# Designing a nanobody against a bacterial DUF2442 domain-containing protein

Target: MSTSTIDTSFHTASKVSLNDVSLTVDLTDGRTISVPLAWFPRLLHGTPTERQNWRLIAGGTGIHWADLDEDISVENLLSGKSSGESQSSLQKWLALRTSTSPRE

Starting nanobody (both chains are numbered sequentially): EVQLVESGGGLVQAGGSLRLSCAASGSISSVDKMGWYRQAPGKQRVVVASIFRSGLALYSNSVKGRFTISRDNAKNTVYLQMNSLKPEDTAVYYCWLLTESKGFYWGQGTQVTVSS

Every structure and outcome here reflects a computer prediction of the interface, and none comes from an experiment.

## 1. What happens when L58K and K102W are made together?

Computed binding goes down sharply. The nanobody's Leu58, in CDR2, lies against the target's His45 and Leu94, while its Lys102, in CDR3, rests on target Trp39. The variant cannot be placed reliably on the target. A charge beside Leu94 or extra bulk beside Trp39 could be responsible, but the pair does not separate them.

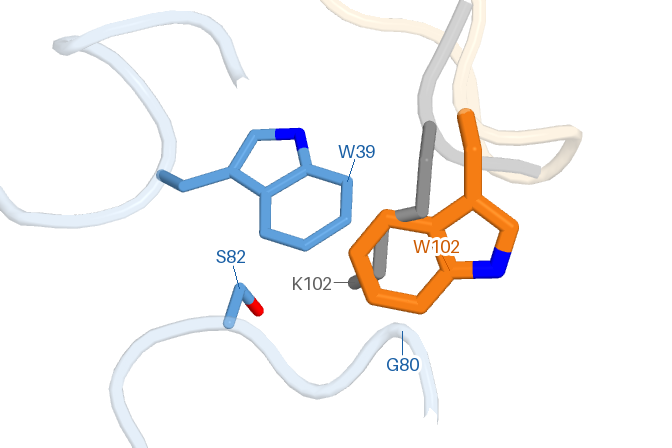
K102W overlaid on the earlier pose near Trp39, Gly80 and Ser82, with the old side chain gray, the new one orange and target residues blue. These views use one predicted model apiece and draw its polar contacts as dashes; the description keeps to bonds found in a majority of the models.

## 2. How does L58F fare in CDR2?

The predicted effect is negative. Phenylalanine keeps the position hydrophobic, yet the binding geometry becomes uncertain. Its broad, flat ring may fit less well than leucine against the target's His45 and Leu94.

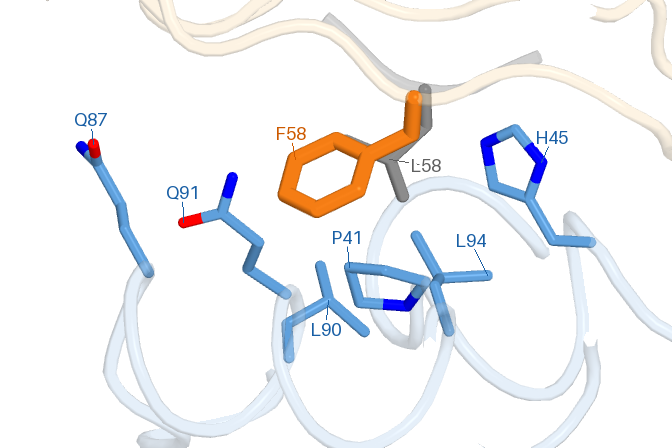
L58F among target residues including His45, Leu90 and Leu94.

## 3. What does K33F do in combination with L58S?

The modelled interface deteriorates greatly, and no dependable pose emerges. Lys33, in CDR1, only grazes the target's Ala38 and Pro41. Serine at 58 is probably too small and polar to replace leucine against His45 and Leu94, though the new ring at 33 may share the blame.

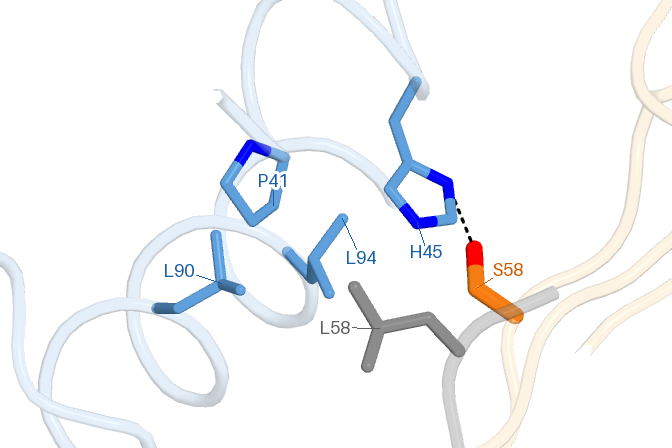
L58S with target Pro41, His45, Leu90 and Leu94.

## 4. What comes of pairing S54T with L98Y?

This variant is predicted to bind far more weakly. Ser54, in CDR2, hydrogen-bonds to target Gln87, and Leu98, in CDR3, sits against target Ala38 and Trp39. Threonine keeps a hydroxyl but adds a methyl, while tyrosine adds a large ring. Either could crowd its site, and the resulting pose is too uncertain to show which.

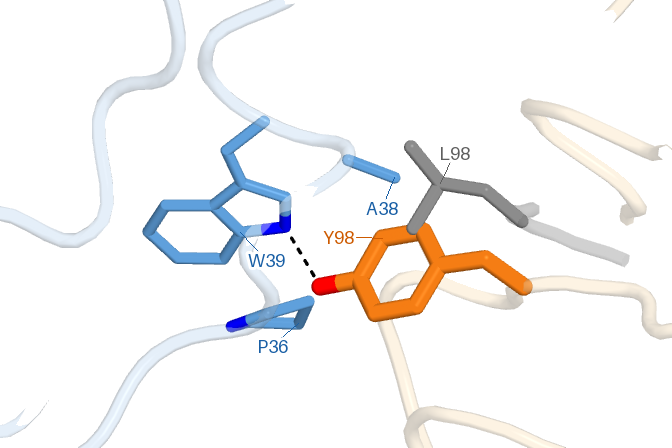
L98Y beside target Pro36, Ala38 and Trp39.

## 5. How does CDR3 respond to F104K?

The substitution is computed to be strongly unfavorable. The nanobody's Phe104 covers the target's Pro36 and Ala38, and with lysine there the complex has no well-defined arrangement. This nonpolar patch likely needs a hydrophobic cover and offers little to a charge.

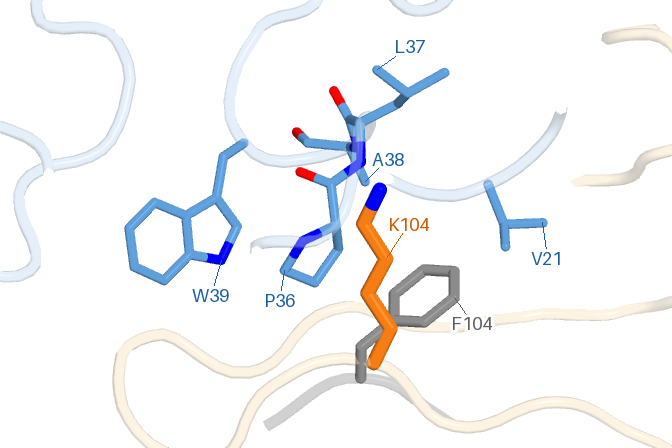
F104K overlaid on the earlier pose near target Pro36, Leu37 and Ala38.

## 6. What difference does L58I make?

Computed binding goes up, and L58I is carried forward. Isoleucine keeps leucine's contacts with the target's His45 and Leu94 and also reaches Leu90. Elsewhere, the nanobody's Trp106 comes against target Val21. Since the two side chains are equally large and similarly hydrophobic, isoleucine's earlier branch probably suits the shape of this site better.

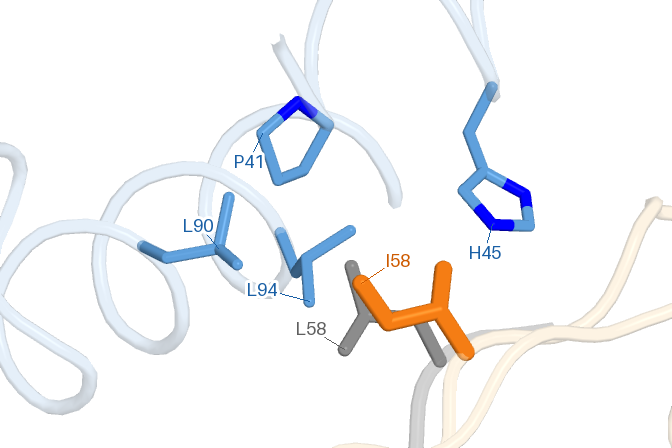
L58I with target Pro41, His45, Leu90 and Leu94.

## 7. What is the effect of S50G in CDR2?

Against the best design so far, the predicted effect is strongly negative. The nanobody's Ser50 hydrogen-bonds to target His45, and the glycine variant has no trustworthy placement. Losing the hydroxyl is a likely cause, and a more flexible backbone may contribute.

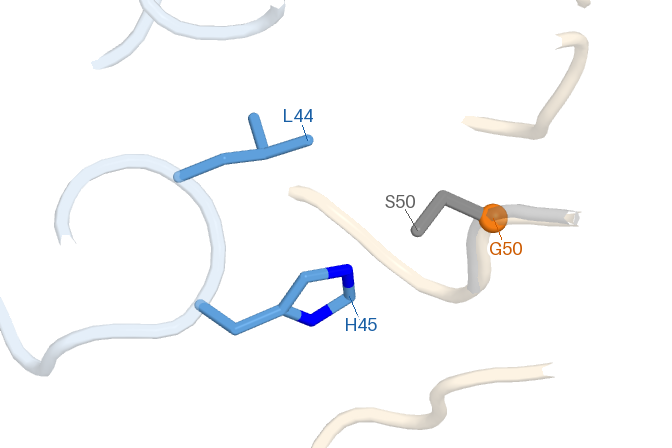
S50G overlaid on the earlier pose beside target Leu44 and His45.

## 8. How do F52L and L56F work together in CDR2?

The modelled interface improves, and both substitutions are kept. Phe52 touches the target's Pro41, Gln87 and Leu90, whereas Leu52 retains only Gln87. At 56, leucine meets Gln87 and Gln91, and phenylalanine extends that coverage to Leu90 and Leu94. The nanobody's Lys33 also settles on Pro41, while its Leu98 leaves Ala38. Moving the ring may cover the hydrophobic face of the target helix better, although neither substitution is tested alone.

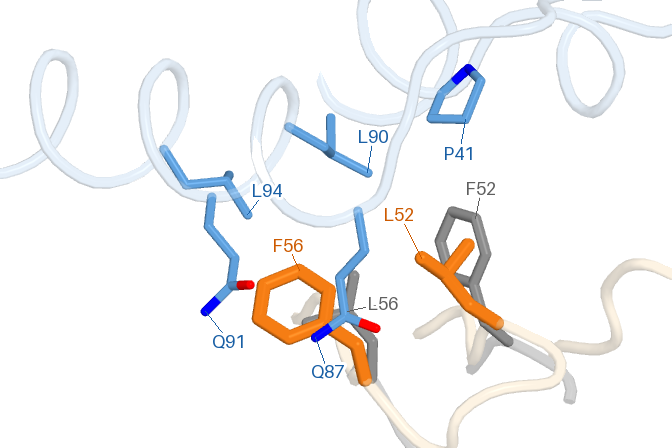
L56F and F52L with target Pro41, Gln87, Leu90, Gln91 and Leu94.

## 9. Where does S50L lead?

Computed binding falls steeply, and the nanobody's position becomes uncertain. Ser50 both touches and hydrogen-bonds to target His45, and leucine is bulkier and has no hydroxyl. Taken with the glycine result, this suggests the site needs a small side chain that can form that bond.

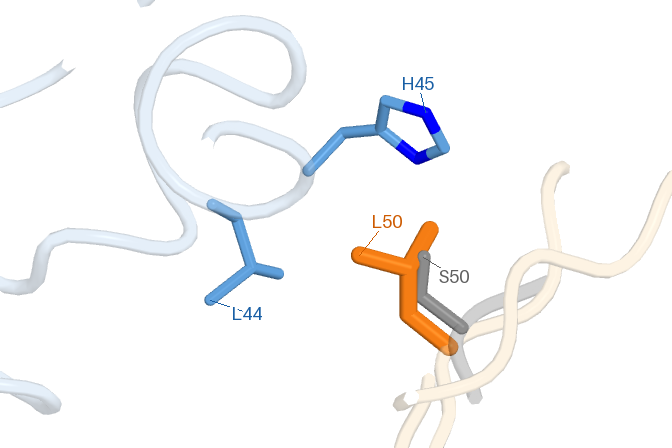
S50L next to target Leu44 and His45.

## 10. What follows from combining L52W and F56W?

The pair is computed to be unfavorable. Trp52 keeps target Gln87 and adds Ser86 and Leu90, while Trp56 meets the same residues as Phe56: Gln87, Leu90, Gln91 and Leu94. The nanobody's Lys33, however, loses Pro41. The large rings may shift how the nanobody sits, so touching more of the helix need not mean a better fit.

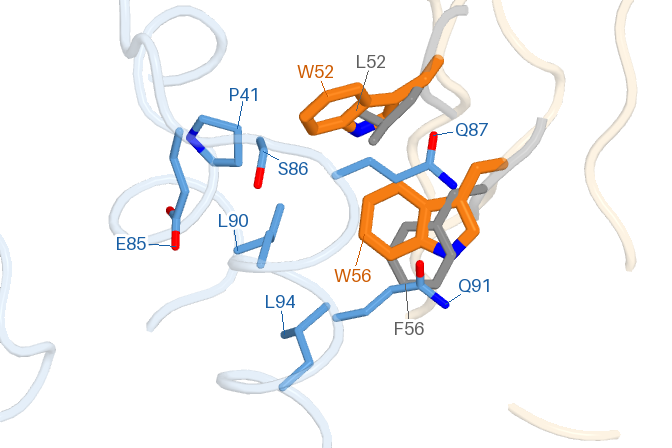
F56W and L52W among target residues including Ser86, Gln87, Leu90 and Leu94.

## 11. How does the design take K33R with L52R?

It is predicted to bind much more weakly, with no reliable pose. Before this step, the nanobody's Lys33 rests on target Pro41 and its Leu52 on Gln87. Two long, positively charged arginines may crowd or repel each other here, but their separate effects are unknown.

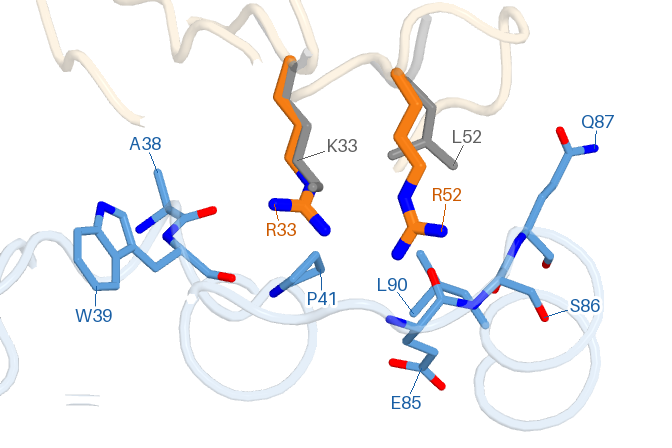
K33R and L52R overlaid on the earlier pose near target Trp39, Pro41, Gln87 and Leu90.

## 12. What does F56W do by itself?

Computed binding goes down. Tryptophan lies against the target's Gln87, Leu90, Gln91 and Leu94 just as phenylalanine does, so the contacts do not explain the loss. The result does show that F56W can hurt the prediction without L52W.

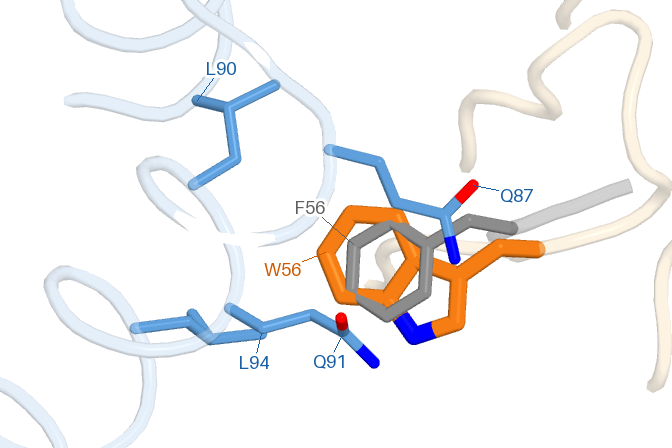
F56W against target Gln87, Leu90, Gln91 and Leu94.

## 13. What happens with F56V and Y59F?

The modelled interface deteriorates markedly. Val56 keeps only target Gln91, giving up Gln87, Leu90 and Leu94, and the nanobody's Leu52 loses Gln87 too. CDR2 position 59 just brushes His45 with either ring. The lost packing points toward valine, though this pair cannot rule out Y59F.

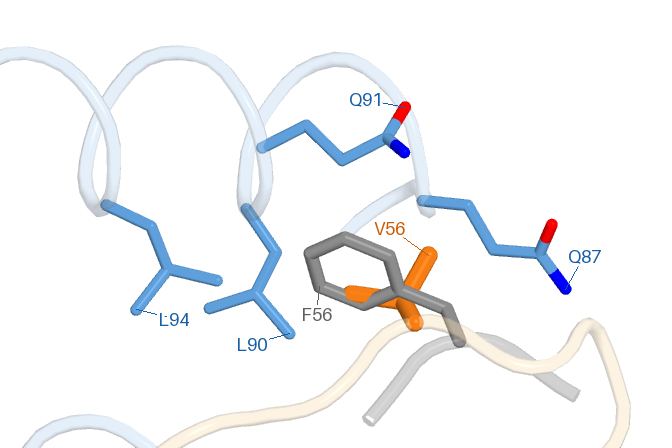
F56V, from the variant with Y59F, beside target Gln87, Leu90, Gln91 and Leu94.

## 14. How does S54H play out?

Its predicted effect is negative. The nanobody's Ser54 hydrogen-bonds to target Gln87, whereas histidine hardly reaches that residue. Histidine can form hydrogen bonds, but its ring probably puts the polar atoms in the wrong place for this one.

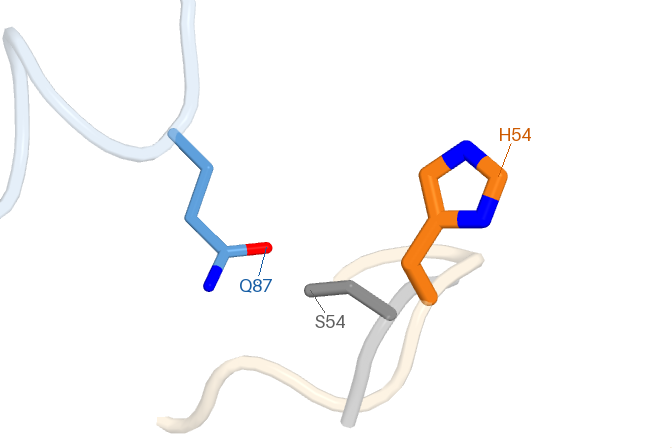
S54H near target Gln87.

## 15. What does F56V do alone?

This variant is predicted to bind far more weakly, so Y59F is not needed for a large loss. Valine touches the target's Gln87 and Gln91 but misses Leu90 and Leu94, and the nanobody's Leu52 again parts from Gln87. Valine appears too short to cover the helix's leucines.

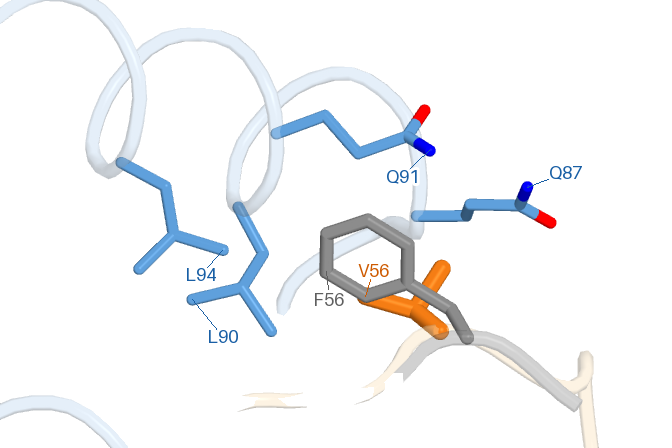
F56V with target Gln87, Leu90, Gln91 and Leu94.

## 16. What does K102A change in CDR3?

The design is predicted to bind more tightly, and K102A joins the best design so far. Lys102 lies against the target's Trp39 and Ser82. Alanine gives up Ser82 but stays on Trp39 and gains a backbone hydrogen bond to it. A short side chain may let the loop settle into a better position for that bond.

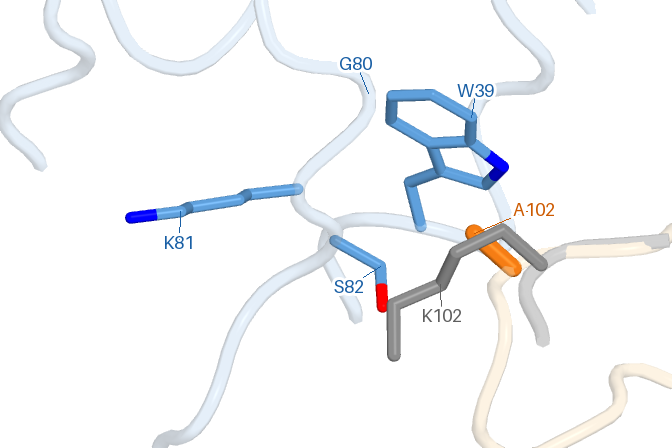
K102A with target Trp39, Gly80, Lys81 and Ser82.

## 17. How does F56N compare?

It is computed to be highly unfavorable, leaving the pose unresolved. In the best design so far, Phe56 spans the target's Gln87, Gln91 and Leu94. Asparagine could in principle hydrogen-bond to glutamine, but it likely lacks the reach and nonpolar surface this site favors.

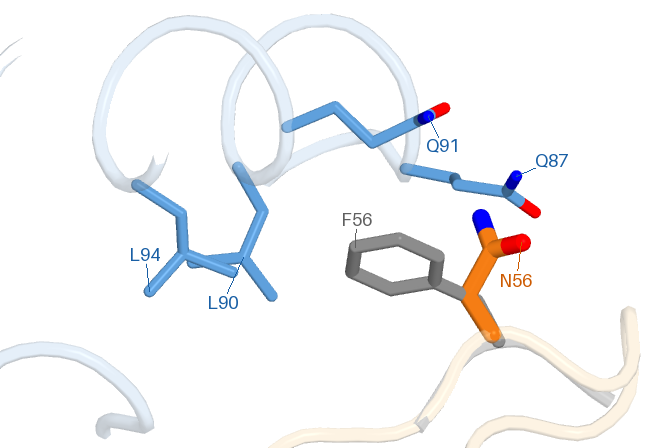
F56N overlaid on the earlier pose near target Gln87, Leu90, Gln91 and Leu94.

## 18. What is the result of I58P?

Computed binding drops sharply, and no convincing arrangement is found. At this stage the nanobody's Ile58 rests on the target's His45 and Leu94. Proline has less reach, constrains the backbone and lacks an amide hydrogen, so it may disturb both this packing and the shape of CDR2.

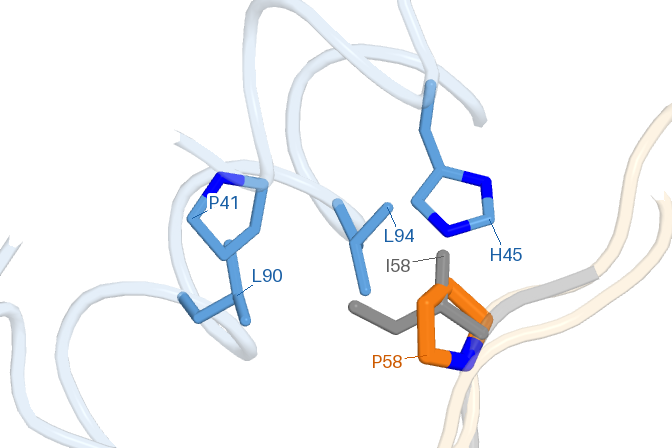
I58P overlaid on the earlier pose near target Pro41, His45, Leu90 and Leu94.

## Which design comes out best?

The design from step 16, carrying F52L, L56F, L58I and K102A, has a confidently modelled interface and is predicted to bind far more tightly than the starting nanobody.

Final nanobody: EVQLVESGGGLVQAGGSLRLSCAASGSISSVDKMGWYRQAPGKQRVVVASILRSGFAIYSNSVKGRFTISRDNAKNTVYLQMNSLKPEDTAVYYCWLLTESAGFYWGQGTQVTVSS

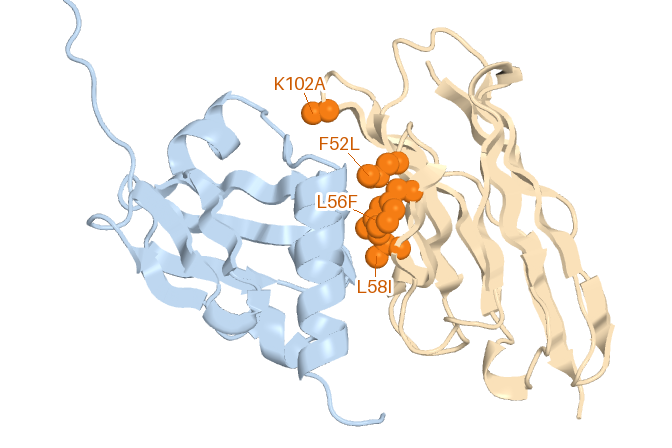
The final complex, with the target pale blue, the nanobody pale orange and side chains that differ from the start as orange spheres.

## What does this target want from a binder?

Along the target helix bearing Gln87, Leu90, Gln91 and Leu94, the predictions favor carefully sized hydrophobic side chains in CDR2. Phenylalanine at 56, introduced with leucine at 52, does better than tryptophan and much better than valine or asparagine. At 58, against His45 and Leu94, isoleucine is preferred to leucine, while phenylalanine and proline each do worse than the residue they replace.

They also favor small hydrogen-bonding residues: Ser50 for target His45 and Ser54 for target Gln87. In CDR3, they favor Phe104 over the target's Pro36 and Ala38, and a compact Ala102 with its backbone bond to Trp39.

The nanobody's Lys33, Trp96 and Leu98 support these contacts, and its framework residues Tyr37, Arg45, Val46 and Val47 together cover the target's Asp20, Val21, Leu44 and His45. None of these supporting positions is varied alone, so their preferences remain open.

The predictions argue against removing the serine hydroxyls, putting a charge on the Pro36 patch, or adding bulk simply to touch more of the target.